# Minibinder mutations against a PaaI family thioesterase from Coriobacteriia

Target sequence: MPHASACGVLVFRERNLMTAPEGPMKEHVRVSLQMLYDRNRAYINDLNPEVIEPGYTRSAVTIPENATNTGGGTFGGFLMAIIDVVGSTITWSYGKHAVTQTCNVNFIRGVSIGEKLVLEARNVHFGRTTCVSEVVVSDEQGKVRLTSTCTLHIVADIKPDDAIVKEAYERAGLAQGEQ

Starting minibinder sequence: SEREYYIEKLKEIREEMRKLGMESFPVLVKKGKMLNVFSERIIESASDEELKEMYEAVMKLLEKQ

The site centered on a target strand running from Asn48 to Glu53, with the helical residues Arg30, Gln34 and Arg41 nearby. The binder's second strand paired with this strand through backbone hydrogen bonds. All structures and binding effects described here were computed, not measured. Each mutant was made from the working design, the best one up to that point, and compared with it.

## 1. Leu28 to Lys and Ser39 to Gly

Binder Leu28, in the first strand, grazed target Arg30, while loop residue Ser39 hydrogen-bonded to target Glu50. Predicted binding by the mutant trailed far behind that of the working design. No reliable complex emerged. Glycine removes the hydroxyl and lysine puts a positive charge near Arg30, so either could be responsible.

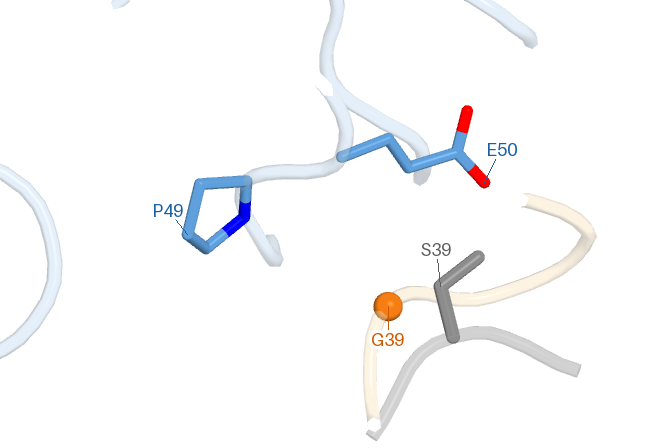
Binder Ser39 to Gly near target Pro49 and Glu50, with the old side chain gray, the new one orange and target residues blue. These views use one predicted model apiece and draw its polar contacts as dashes; only those that persist from model to model count as bonds in the text.

## 2. Glu23 to Leu

Binder Glu23, in a loop, formed a salt bridge with target Arg41. In the model, leucine here seemed highly unfavorable to binding. The binder's placement became uncertain, suggesting that this version of the interface relied on the charge pair.

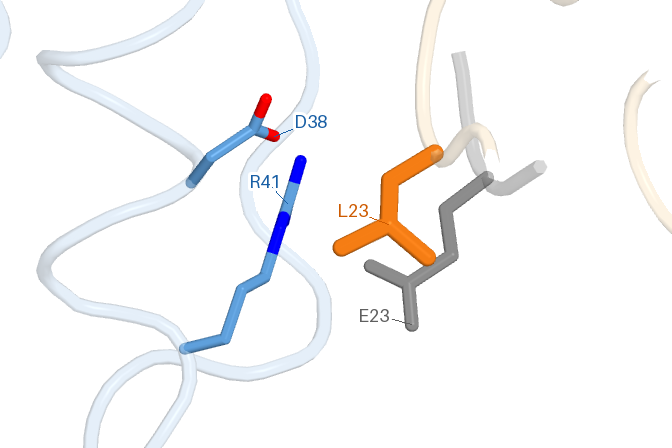
Binder Glu23 to Leu near target Asp38 and Arg41.

## 3. Lys33 to Glu and Leu35 to Met

Both binder residues lay in the second strand, against target Val51. The mutant was dropped, as it was predicted to bind much worse. Its contacts could not be established. Glutamate may have been repelled by target Glu53, or flexible methionine may have covered Val51 less well.

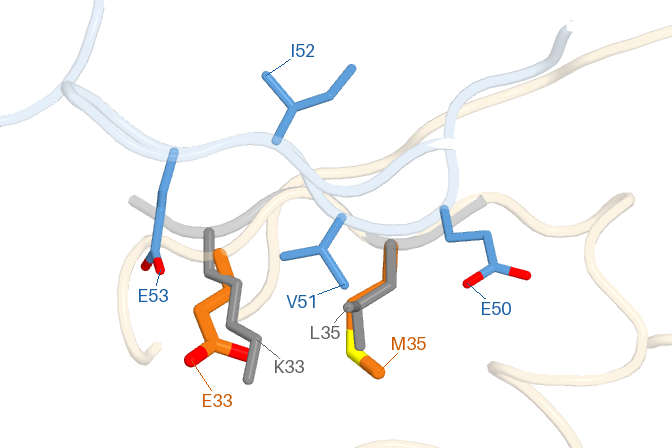
Binder Lys33 to Glu and Leu35 to Met, overlaid on the earlier pose, with target Glu50, Val51, Ile52 and Glu53.

## 4. Leu35 to Glu

Binder Leu35 made a nonpolar contact with target Val51. With glutamate in its place, binding was expected to weaken sharply. No dependable binding mode was found, plausibly because a carboxylate is a poor partner for valine and adds charge to an already acidic site.

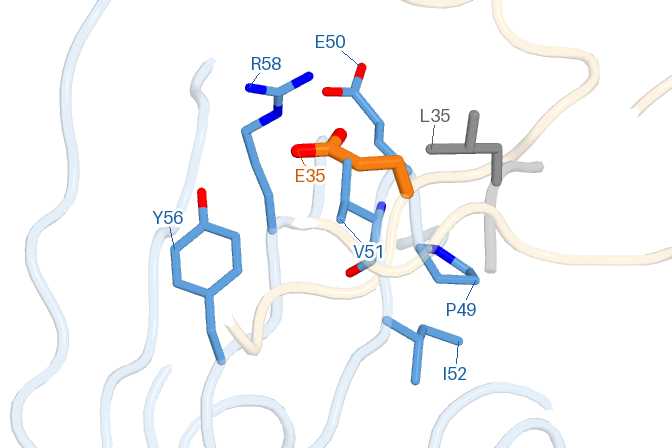
Binder Leu35 to Glu, overlaid on the earlier pose, near target Glu50, Val51, Tyr56 and Arg58.

## 5. Leu28 to Tyr and Lys64 to Arg

Binder Leu28 lay at the edge of target Arg30, and Lys64, in the third helix, had no lasting target contact. Together the mutations greatly weakened predicted binding. The complex was poorly defined, and the sparse original contacts did not explain the loss.

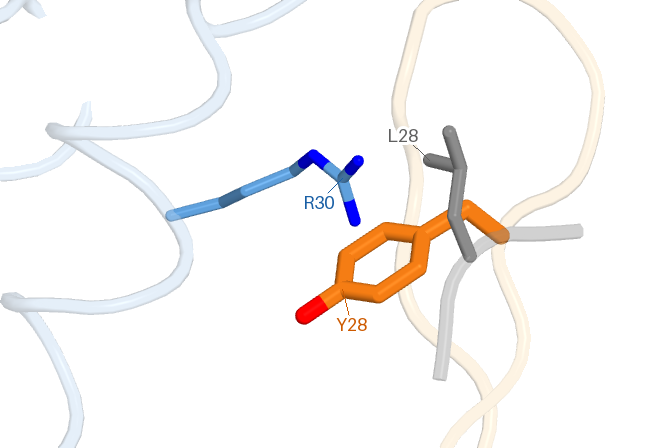
Binder Leu28 to Tyr beside target Arg30.

## 6. Ser39 to Thr and Glu53 to Lys

Binder Ser39 hydrogen-bonded to target Glu50, whereas the binder's own Glu53, in the third helix, made no persistent contact with the target. Introducing the pair greatly decreased predicted affinity and left the docking unresolved. Threonine keeps a hydroxyl, but its methyl group may have crowded the loop. An effect of the charge reversal could not be excluded.

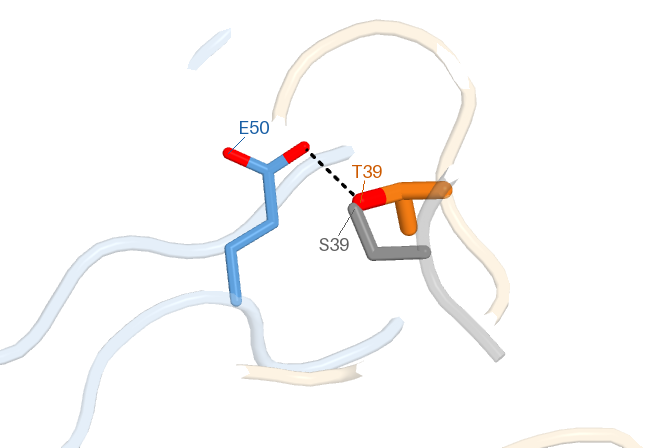
Binder Ser39 to Thr beside target Glu50.

## 7. Asn36 to Asp

Binder Asn36, in the second strand, lay against target Pro49 and Glu50, hydrogen-bonding to the backbone of each. Predicted binding by the mutant fell short of the working design's. No clear arrangement was obtained. Aspartate lacks the amide that can donate a hydrogen bond to the Pro49 carbonyl, and its charge probably conflicted with Glu50.

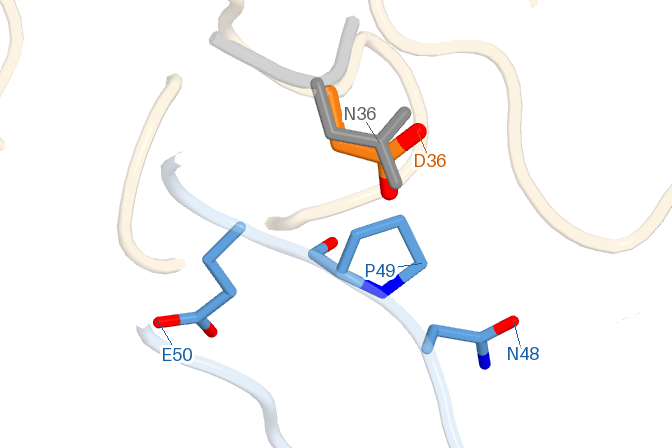
Binder Asn36 to Asp with target Asn48, Pro49 and Glu50.

## 8. Gly32 to Tyr and Ile42 to Arg

Binder Gly32, in the second strand, skimmed target Pro24, Met25 and Ile52 through Pro54. Ile42, in the second helix, rested on target Glu50. The combination appeared strongly unfavorable to modelled binding, and the binder could not be placed with confidence. Tyrosine may have been too bulky for a glycine position, or arginine may have disrupted the packing around Glu50.

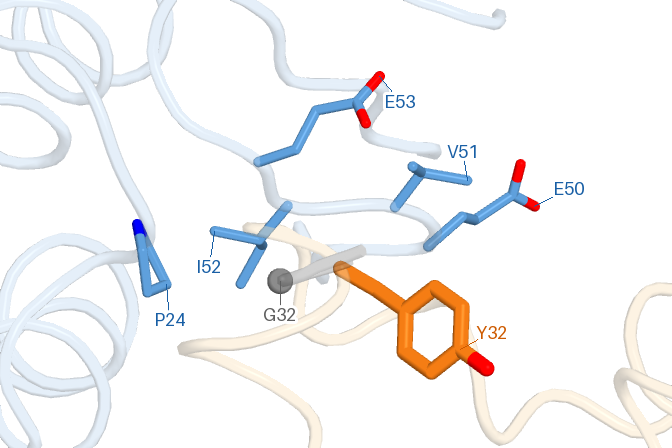
Binder Gly32 to Tyr, overlaid on the earlier pose, with target Pro24 and Glu50 through Glu53.

## 9. Glu2 to Arg and Leu35 to Tyr

Binder Glu2, in the first helix, had no regular target partner, and Leu35 covered target Val51. This mutant was discarded for much poorer predicted binding. Its orientation was uncertain. All three mutants that replaced Leu35 fared badly, suggesting a close fit for leucine, although only the glutamate was tested alone.

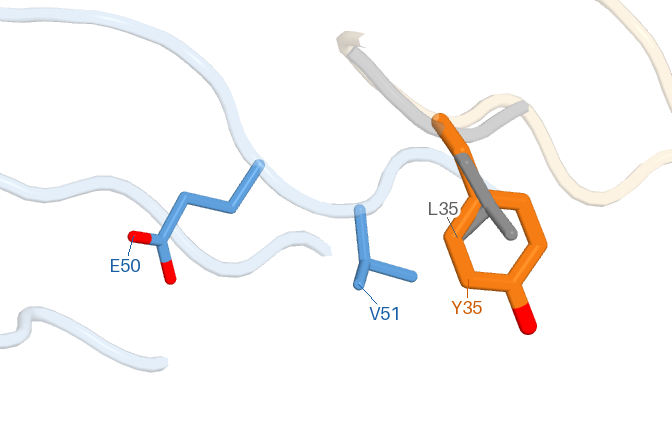
Binder Leu35 to Tyr near target Glu50 and Val51.

## 10. Glu23 to Ala

This mutation shortened the binder residue that paired with target Arg41. The interaction with the target was expected to weaken. No trustworthy complex resulted. As with leucine in mutant 2, loss of the salt bridge was the likely cause in this background.

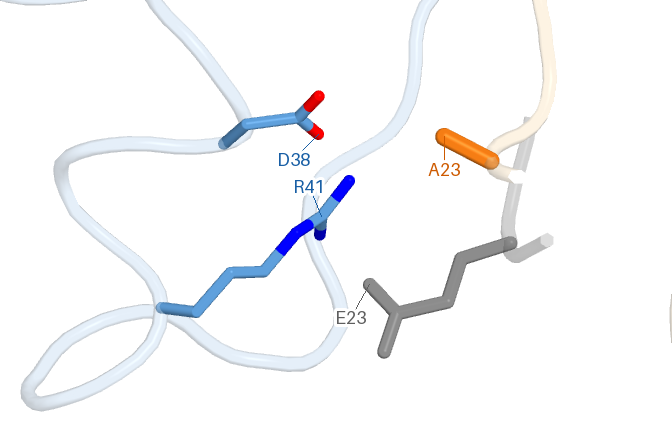
Binder Glu23 to Ala, overlaid on the earlier pose, near target Asp38 and Arg41.

## 11. Lys33 to Val and Ile42 to Val

Binder Lys33 lay against target Val51, and Ile42 against target Glu50. The two mutations greatly strengthened predicted binding, and the mutant became the working design.

Val33 now contacted target Glu53, while Val42 kept the contact with Glu50. Valine favors strand conformations and may have steadied the pairing at position 33, and the smaller side chain at 42 may have fitted better. Neither was tested alone, so the gain belonged to the pair.

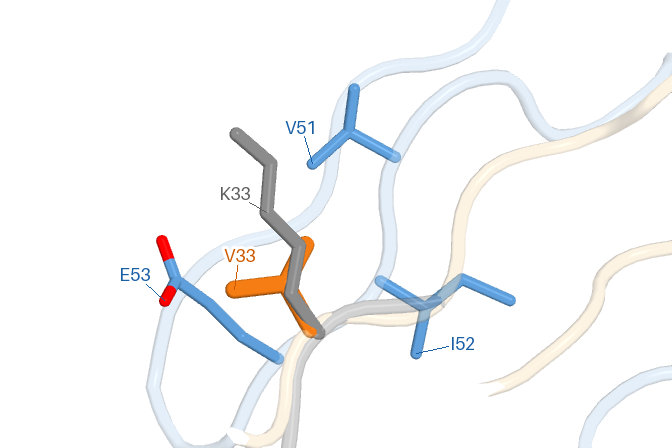
Binder Lys33 to Val with target Val51, Ile52 and Glu53.

## 12. Met34 to Ile and Arg41 to Ser

Binder Met34 touched target Met25, Arg30 and Ile52 and shared backbone hydrogen bonding with Ile52. The binder's Arg41, in the second helix, formed a salt bridge with target Glu50, close to the like-charged target Arg58. Introducing both mutations sharply reduced predicted affinity, leaving no credible docked structure. Serine cannot make the salt bridge, and isoleucine lacks methionine's reach; either may have mattered.

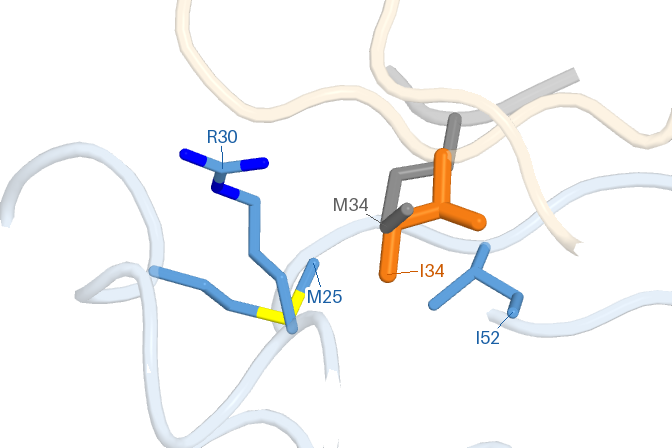
Binder Met34 to Ile, overlaid on the earlier pose, with target Met25, Arg30 and Ile52.

## 13. Glu23 to Ile and Arg41 to Phe

In the current working design, binder Glu23 no longer paired with target Arg41 and only brushed target Asn48. Binder Arg41 still paired with target Glu50. The mutant's predicted binding lagged far behind the working design's.

Ile23 made slight contact with target Arg41, and Phe41 lay against target Glu50 and Arg58. The ring's packing probably failed to make up for the lost salt bridge, though isoleucine may also have contributed.

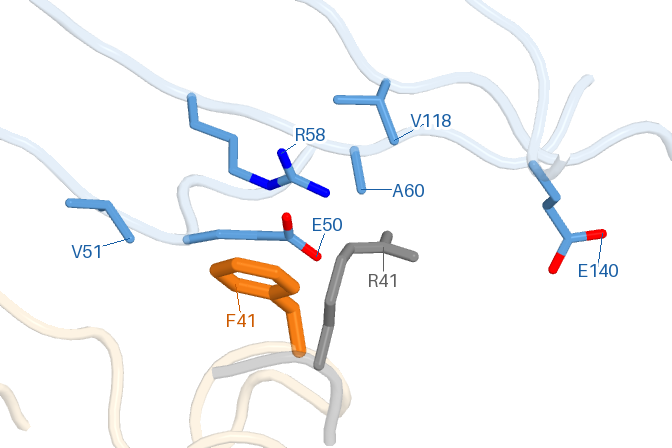
Binder Arg41 to Phe among target Glu50, Val51, Arg58, Ala60, Val118 and Glu140.

## 14. Arg41 to Gln and Leu61 to Pro

Binder Arg41 supplied the charge pair with target Glu50, and Leu61, in the third helix, lightly touched target Leu174. These mutations seemed very unfavorable to computed binding. The complex was not reliably defined. Neutral glutamine again gave up the salt bridge, and proline could have broken the helix.

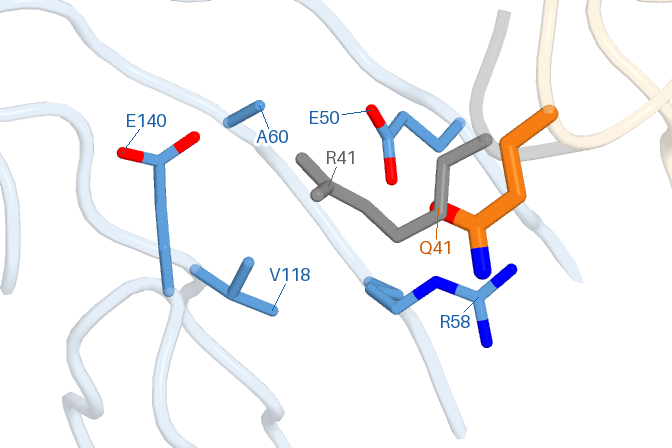
Binder Arg41 to Gln among target Glu50, Arg58, Ala60, Val118 and Glu140.

## 15. Glu23 to Leu

Binder Glu23, which had only marginal contact with target Asn48, was replaced with both new valines present. The mutant was kept as the working design, since it was predicted to bind better.

Leu23 settled against target Arg41, probably along the nonpolar part of its side chain. Elsewhere, binder Lys64 gained a hydrogen bond to the backbone of target Glu178. The same mutation had been strongly unfavorable in mutant 2, but there it removed a salt bridge. With that bridge already absent, leucine apparently added packing at little cost.

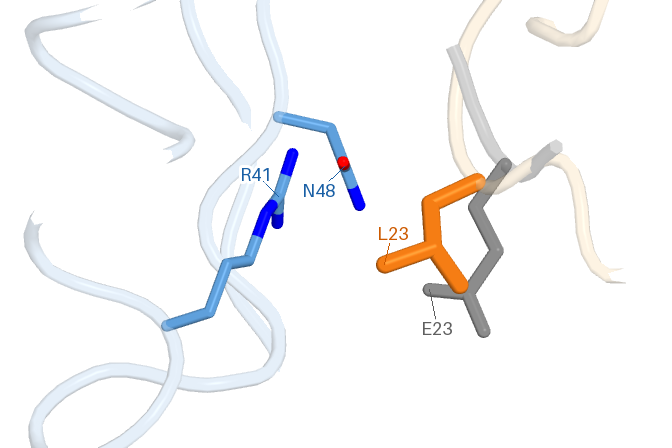
Binder Glu23 to Leu with target Arg41 and Asn48.

## Final design and interface preferences

The best design carried Glu23 to Leu, Lys33 to Val and Ile42 to Val. It had a confidently modelled interface and was predicted to bind far better than the starting design.

Final sequence: SEREYYIEKLKEIREEMRKLGMLSFPVLVKKGVMLNVFSERVIESASDEELKEMYEAVMKLLEKQ

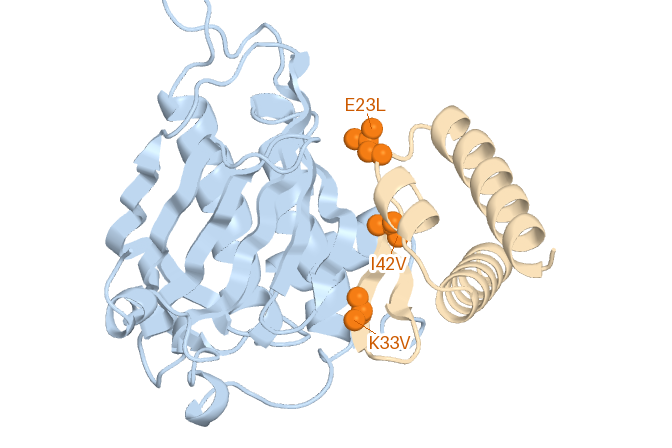
The final complex, with the target pale blue, the binder pale orange and side chains that differ from the start as orange spheres.

The predictions favored a binder strand paired with target Glu50 through Ile52. Along it, binder Met34 reached target Arg30 and Ile52, Leu35 covered target Val51, and the neutral amide of Asn36 bonded to the backbone of target Pro49. Acidic side chains at binder positions 35 and 36 were each disfavored on their own.

Target Glu50 was best served by a small hydroxyl at binder position 39 and a positive charge at 41, although every replacement there came with a second mutation. Valines at binder positions 33 and 42 were favored as a pair. Mutants with tyrosine at 28, 32 or 35, or proline at 61, scored no gains and fared much worse, again alongside other changes.

Facing target Arg41, the preference at binder position 23 depended on context. The predictions favored keeping glutamate while it formed a salt bridge, and leucine once the valine pair was in place and that bridge had gone.